The target is a (2Fe-2S)-binding protein from Micrococcales.

Target sequence: MSSVNINVTDESGETRPAEWNEDQTLLDTLLANGFPVLATCGGNASCATCHTYIDPEHIEASGERTEAEADLLLMLDDVATENSRLACQTEYSVEMDGATVTLKAGM

Starting minibinder sequence: NLLARVKDSFLRRFARAARRIIDRIFDEQGSVRLAREFLDFALYDLRRKVRARGSPRLEREAVIVEEFIRRAFLRRALQ

Modelled complex:
Amino acid sequence: MSSVNINVTDESGETRPAEWNEDQTLLDTLLANGFPVLATCGGNASCATCHTYIDPEHIEASGERTEAEADLLLMLDDVATENSRLACQTEYSVEMDGATVTLKAGM
Amino acid sequence: NLLARVKDSFLRRFARAARRIIDRIFDEQGSVRLAREFLDFALYDLRRKVRARGSPRLEREAVIVEEFIRRAFLRRALQ
Repeated sequence: MSSVNINVTDESGETRPAEWNEDQTLLDTLLANGFPVLATCGGNASCATCHTYIDPEHIEASGERTEAEADLLLMLDDVATENSRLACQTEYSVEMDGATVTLKAGM
Repeated sequence: NLLARVKDSFLRRFARAARRIIDRIFDEQGSVRLAREFLDFALYDLRRKVRARGSPRLEREAVIVEEFIRRAFLRRALQ
């Protein structure tokens, strides 16, 4: 089974490593590693409580936003940037190794 | 057609996105509670954004958008 290591920065500014396994979304990984991320909708792209920023060098590796994700990010225009992804919509990629993911709840 | 009365492109996009999100909550989770929580958030967020702009026309069109979103919720909640 393939995995990568990412660096997760929480809202307090503390950064910890996390192992992201190929069978996990970014949300699965964050929850499995005990990060304080909310998933009010259970990861079904119905809320923005799993909002994150991906560092600029890895935003392309994180993939394209889903249609559901884009709808929610439209409503977060005061928080969302070009580097915003919803963790529940962010799929594994080996190219994400070494990425920095910053937690910032959007709702 | 309520959205035919809304000319502002942001307000039209906001309204359509909110309806799609409400539909998705009902389709995938079947939760009136979560859909109502989203409705409350969307109406608050819309009002905040429109007030920040200070345009009487946008405020009038926002009332129409609020009604559109409320109807989208009620259409699903009463099924």

All structures and outcomes here come from computed predictions, and none from measured binding.

Q: How does F10Q+A17N+R24L compare with the starting design?

A: It comes out behind in the prediction, so the start remains the working design. Originally, binder Arg24 lies against target Ala68 and forms a salt bridge with Asp71, which binder Ala17 also touches, while binder Phe10 only grazes the target. The candidate cannot be placed reliably, so its contacts are unknown and no single edit takes the blame.

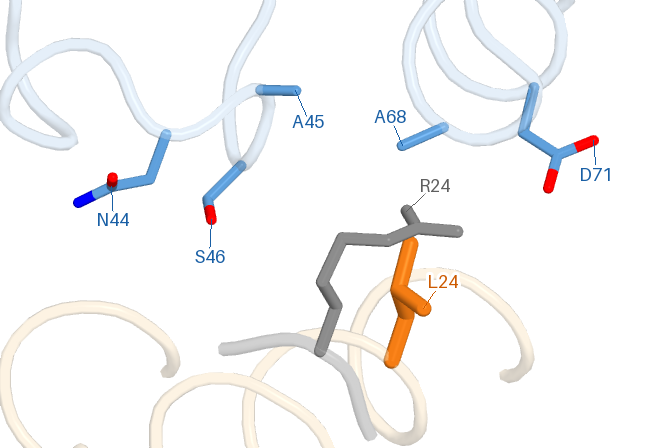
R24L near target Ala68 and Asp71, with the old side chain in gray, the new one in orange and target residues in blue. Here and below, any dashes link polar atoms that lie close in one sampled model; the text counts only contacts that most of the models share.

Q: What does F14Y do?

A: The modelled interaction gets much stronger, and this becomes the working design. Tyr14, in the binder's first helix, rests on target Met75 as phenylalanine did. Around it, binder Phe10 now packs against target Asp77, binder Arg13 against target Leu74, and binder Ala17 against target Met75. Tyrosine keeps the aromatic ring and adds a hydroxyl, which may help this stretch of helix settle more closely.

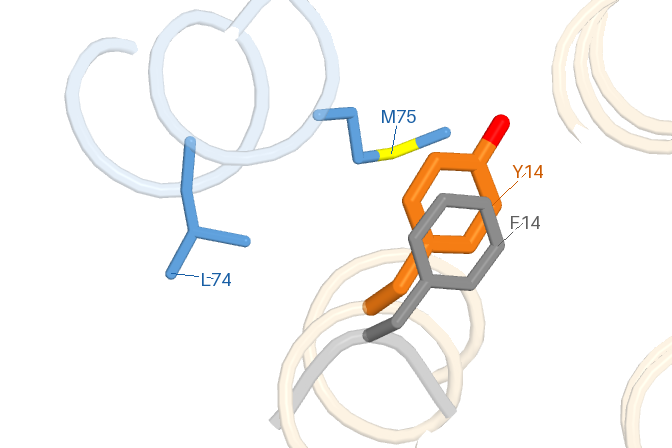
F14Y beside target Leu74 and Met75.

Q: What happens with R19E+I21T?

A: The pair is predicted to be advantageous, and both edits are kept. Binder position 19 has no lasting contact with the target in either form. Binder Ile21 sat against target Ser46, Asp71 and Leu72, which the smaller threonine only brushes. These contacts do not explain the gain.

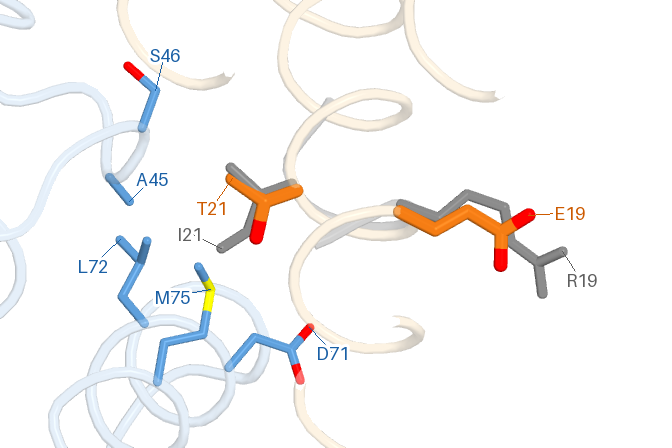
I21T and R19E, shown with target Ser46, Asp71 and Leu72.

Q: How does Q29L+F41W+D45N fare?

A: It comes out ahead in the prediction and becomes the working design. In the binder's second helix, Trp41 covers target Met75, Leu76 and Met107, where phenylalanine made only glancing contact, and binder Asn45 hydrogen bonds to the Met75 backbone. Binder Leu29 stays against target Asn44 without glutamine's hydrogen bond. Binder Arg20 loses its packing against target Asp71, and binder Lys49 its bond to the Met75 backbone. A larger ring and less negative charge near an acidic loop could both help, but the edits' effects cannot be separated.

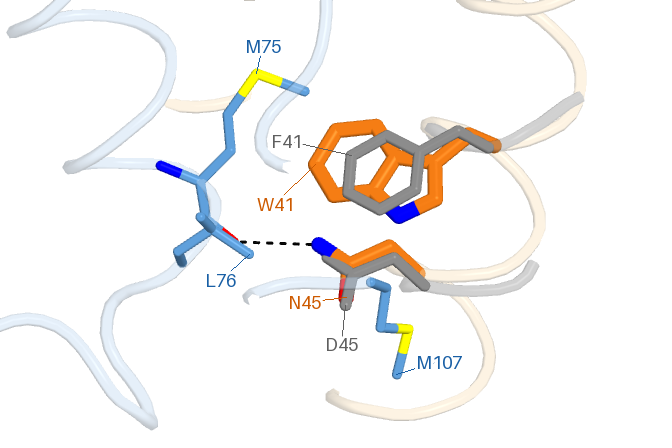
F41W and D45N with target Met75, Leu76 and Met107.

Q: What about Y14E+A18S+F38N?

A: This candidate is expected to be a much weaker binder and is set aside. Binder Tyr14, Ala18 and Phe38 all meet target Met75, and Phe38 also reaches target Leu72. No dependable binding arrangement emerges with the replacements, plausibly because polar side chains make poor surroundings for a greasy methionine.

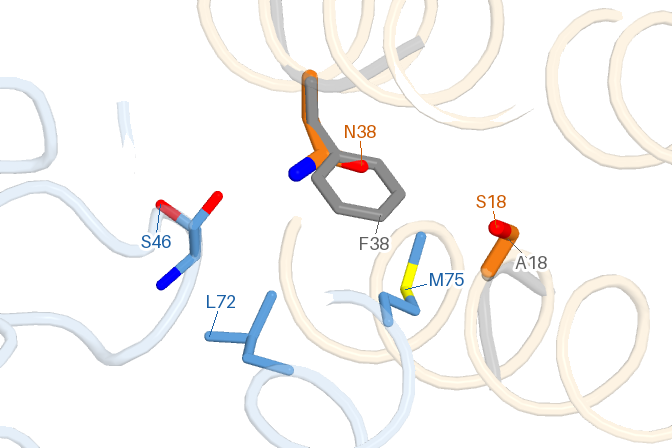
F38N and A18S, overlaid on the earlier design's pose, near target Ser46, Leu72 and Met75.

Q: What is the effect of F38D?

A: It is predicted to be harmful and is not kept. Binder Asp38 lies against target Ser46 instead of covering Leu72 and Met75, and binder Ala18 also loses Met75. Binder Trp41 gains contact with target Ala48 and a hydrogen bond to the backbone of target Gly106, apparently too little to replace the lost hydrophobic packing.

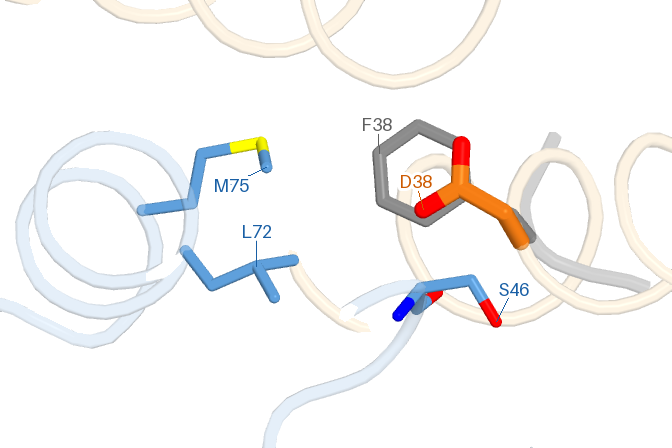
F38D with target Ser46, Leu72 and Met75.

Q: Where does Y14I+F38R+K49F land?

A: Far behind in the prediction, leaving the working design unchanged. The edits remove the binder's Tyr14 and Phe38 rings from target Met75, along with the lysine that paired with target Asp77 and Asp78. The new complex is too uncertain to read, though a charged arginine facing a hydrophobic patch is a plausible problem.

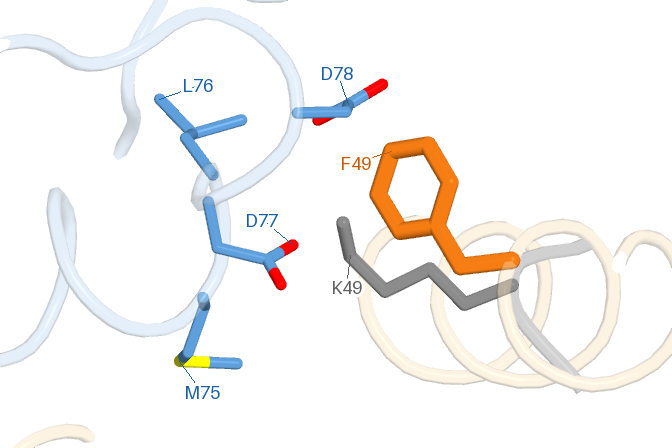
K49F, overlaid on the earlier design's pose, near target Asp77 and Asp78.

Q: How does R48N+R53K compare?

A: It is predicted to be tolerated, with no clear gain, so it is not carried forward. Binder Asn48 gives up arginine's salt bridge to target Asp78, and binder position 53 makes no consistent contact either way. That bridge seems dispensable, perhaps because binder Lys49 also pairs with Asp78.

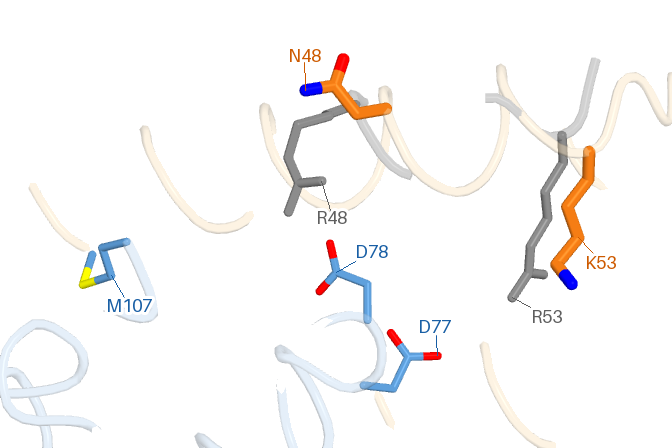
R48N and R53K, shown with target Asp77, Asp78 and Met107.

Q: What does R20N do?

A: The modelled interaction stays about the same, and the working design keeps arginine. Binder Asn20 replaces the salt bridge to target Asp71 with a hydrogen bond, suggesting that a neutral polar partner can serve this carboxylate.

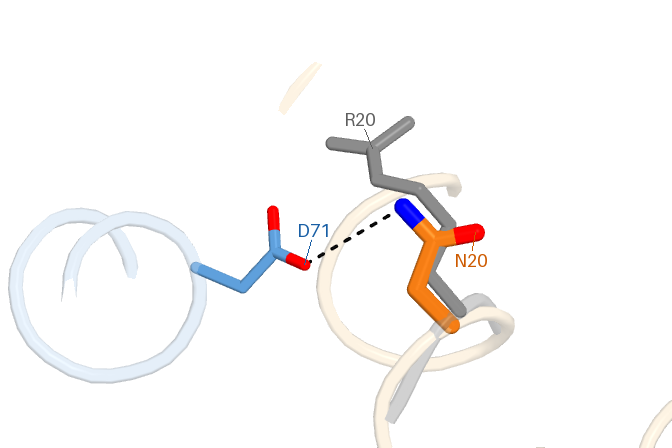
R20N beside target Asp71.

Q: What happens with F10H+A18E+L29Q?

A: The combination is predicted to be very damaging and is dropped. Binder His10 only skims target Asp77, where phenylalanine packed, and binder Ala17 loses target Met75. Binder Glu18 still touches Met75, but puts a charge where a small nonpolar alanine sat. These changes may outweigh the hydrogen bonds that binder Gln29 makes to target Asn44 and Ser46.

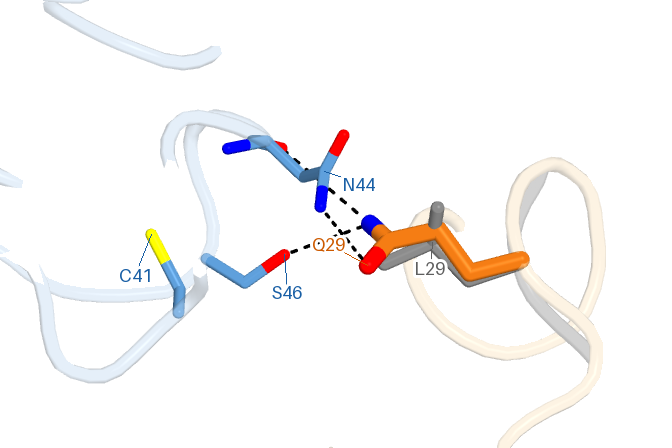
L29Q near target Cys41, Asn44 and Ser46.

Q: How does A17V+L29G fare?

A: It is expected to be a weaker binder, so neither edit stays. Binder Val17 adds target Leu74 to alanine's contacts with Asp71 and Met75, but binder Gly29 has no side chain to lay against target Asn44. Binder Ala18 loses Met75, and binder Arg24 trades its Asp71 salt bridge for a bond to the backbone of target Ala45. New packing by binder Leu34 and Trp41, on target Cys41 and Ala48 respectively, does not appear to compensate.

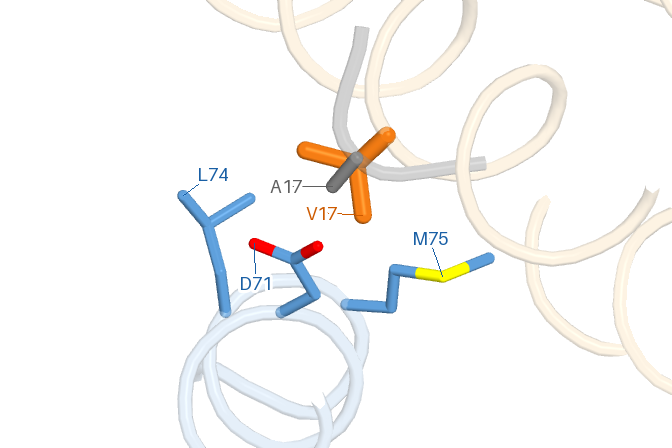
A17V with target Asp71, Leu74 and Met75.

Q: What about K49I?

A: It is predicted to be harmless but no better, and the working design stands. Binder Ile49 loses lysine's salt bridges to target Asp77 and Asp78 and hardly reaches the surface. Meanwhile, binder Arg24 exchanges its bridge to target Asp71 for backbone hydrogen bonds at target Asn44 and Ala45. The lysine's charge pairs look optional here.

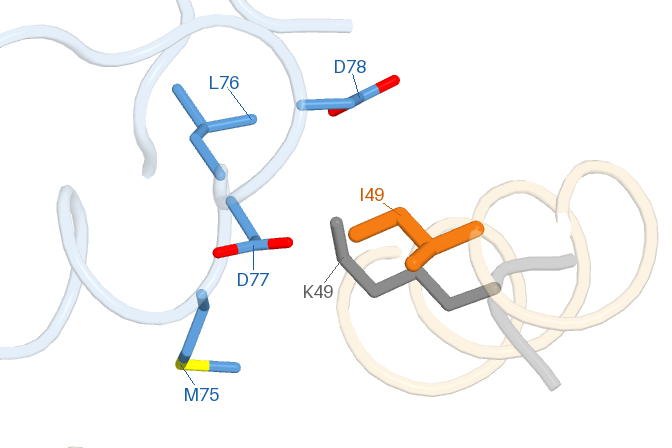
K49I near target Met75, Asp77 and Asp78.

Q: What is the effect of R24P?

A: The modelled interaction gets much weaker, and the edit is discarded. Binder Pro24 loses arginine's contacts with target Ala68 and Asp71 and merely grazes Ser46, while binder Leu29 comes off target Asn44. Proline lacks the backbone hydrogen that a helix relies on, so it probably also disturbs the binder's first helix.

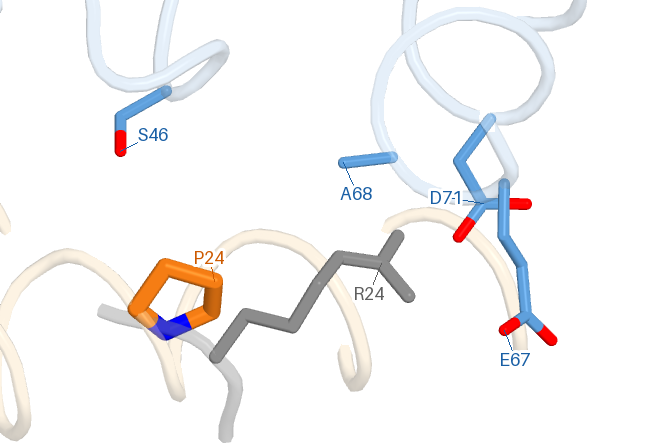
R24P with target Ser46, Ala68 and Asp71.

Q: Where does F38T land?

A: It comes out behind in the prediction, so phenylalanine stays. Binder Thr38 makes only faint contact with target Ser46 and no longer packs against Leu72 or Met75. Binder Trp41 picks up Leu72, but binder Ala18 loses Met75. Since neutral threonine falls short as aspartate did, the missing ring probably matters beyond any effect of charge.

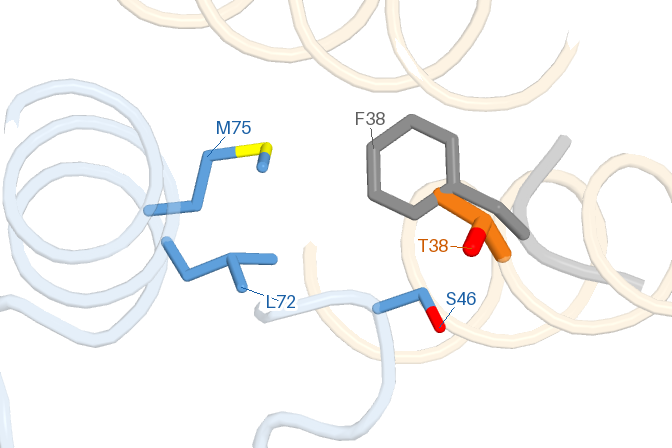
F38T near target Ser46, Leu72 and Met75.

Q: What does R20L do?

A: It is predicted to be damaging and is left out. Binder Leu20 scarcely reaches target Asp71 and offers it neither a charge nor a hydrogen bond. Together with the tolerated asparagine, this suggests that the position benefits from a polar link to that aspartate.

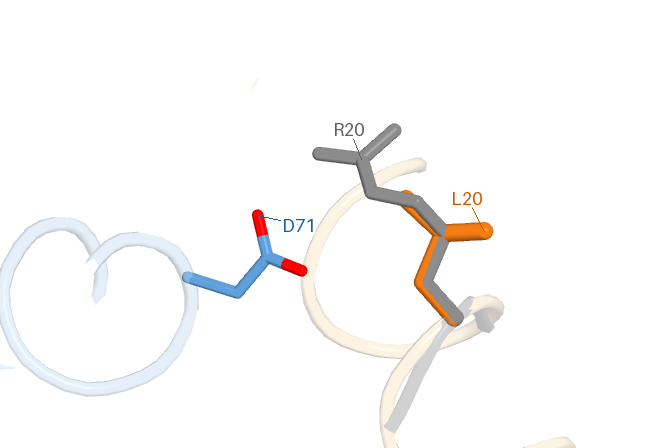
R20L beside target Asp71.

Q: How does R20W+F38N compare?

A: A much weaker binder is expected, and the working design is retained. Neither new side chain holds a contact with the target, so binder position 20 loses target Asp71 and position 38 loses target Leu72 and Met75. The binder also moves on the surface, its Ala18 leaving Met75 and its Arg24 losing the Asp71 salt bridge. Single edits at each position have been costly, so both may contribute.

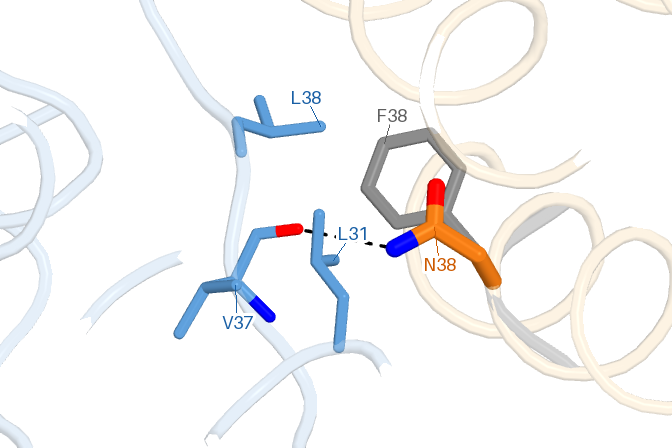
F38N, with the old binder overlaid on the new pose, near target Leu31, Val37 and Leu38.

Q: What happens with R24K?

A: It comes out about level in the prediction and is not adopted. Binder Lys24 keeps the packing against target Ala68 and adds Ala45, without arginine's salt bridge to Asp71. A long, flexible, positive side chain seems sufficient even without that bridge.

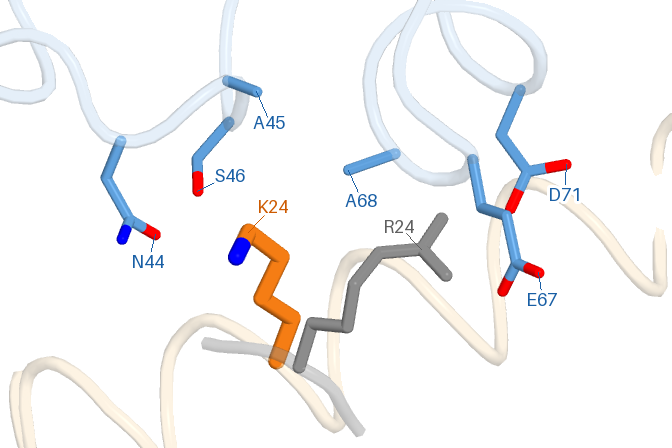
R24K with target Ala45, Ala68 and Asp71.

Q: How does R13Y+R20Q+F38W fare?

A: It is predicted to be very harmful, and none of the edits is kept. Beforehand, binder Arg13 meets target Leu74, binder Arg20 pairs with target Asp71, and binder Phe38 covers target Leu72 and Met75. Afterward there is no trustworthy placement to inspect. Tryptophan may be too bulky at position 38, but this candidate does not isolate it.

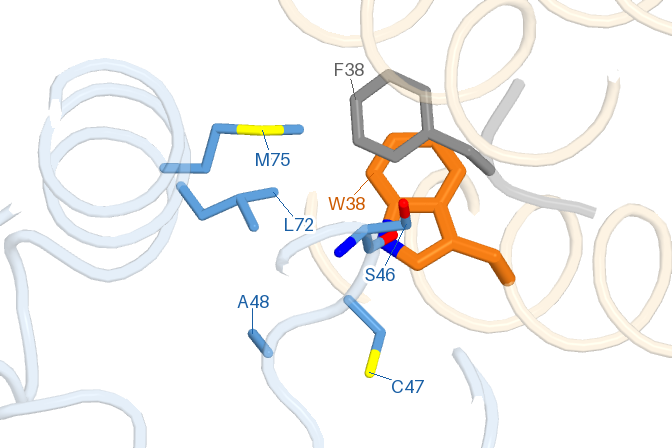
F38W near target Ser46, Leu72 and Met75.

Q: What about R20H+R24W?

A: The modelled interaction gets far weaker, so the working design stays. Binder His20 hydrogen bonds to target Asp71 and lies against it and Glu67, while binder Trp24 remains on target Ala68. Neither forms a salt bridge to Asp71, and binder Ala18 loses target Met75. Each bridge was dispensable separately, so the cost may come from losing them together or from tryptophan's bulk.

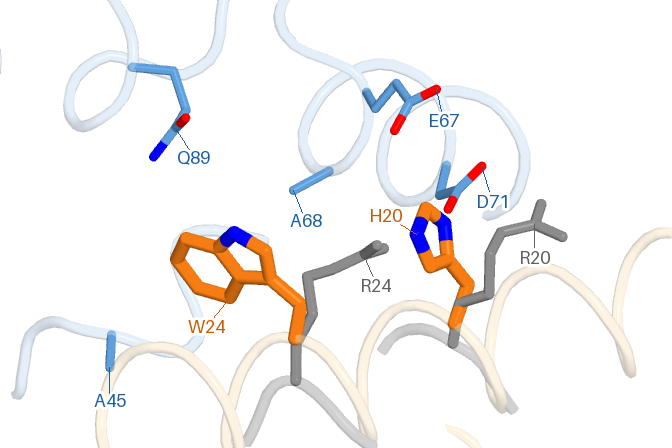
R24W and R20H with target Glu67, Ala68 and Asp71.

The best design overall carries F14Y+R19E+I21T+Q29L+F41W+D45N. It comes out far ahead of the start in the prediction, with a confidently modelled interface.

Final sequence: NLLARVKDSFLRRYARAAERTIDRIFDELGSVRLAREFLDWALYNLRRKVRARGSPRLEREAVIVEEFIRRAFLRRALQ

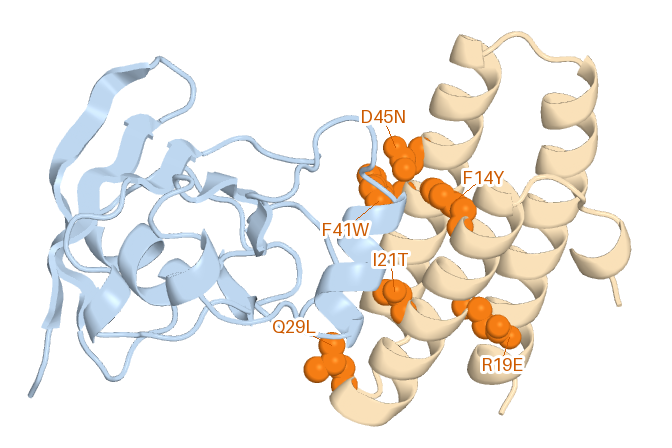
The whole final complex, with the target in pale blue, the binder in pale orange and side chains that differ from the start as orange spheres.

The predictions favor a binder that surrounds target Met75 with aromatic and small nonpolar side chains from two helices. On the binder, Tyr14, Phe38 and Trp41 supply the rings, with Ala17 and Ala18 close alongside. The clearest evidence is for tyrosine over phenylalanine at position 14, and for phenylalanine over aspartate or threonine at position 38, where the ring also covers target Leu72. Binder Trp41, Asn45 bonding to the target's Met75 backbone, and Leu29 against target Asn44 are favored as a group.

Around that center, the predictions favor polar or positive partners for the target's acidic residues, with some freedom. Binder position 20 suits arginine or asparagine facing target Asp71, and position 24 suits arginine or lysine against target Ala68. Binder Arg48 and Lys49 meet the target's Asp77 and Asp78 loop, and either can be replaced while the other remains.

The predictions argue against small polar residues at binder position 38, leucine at 20 and proline at 24. Less directly, because the edits came in combinations, they also disfavor placing charges against target Met75 or removing the arginines at binder positions 20 and 24 together.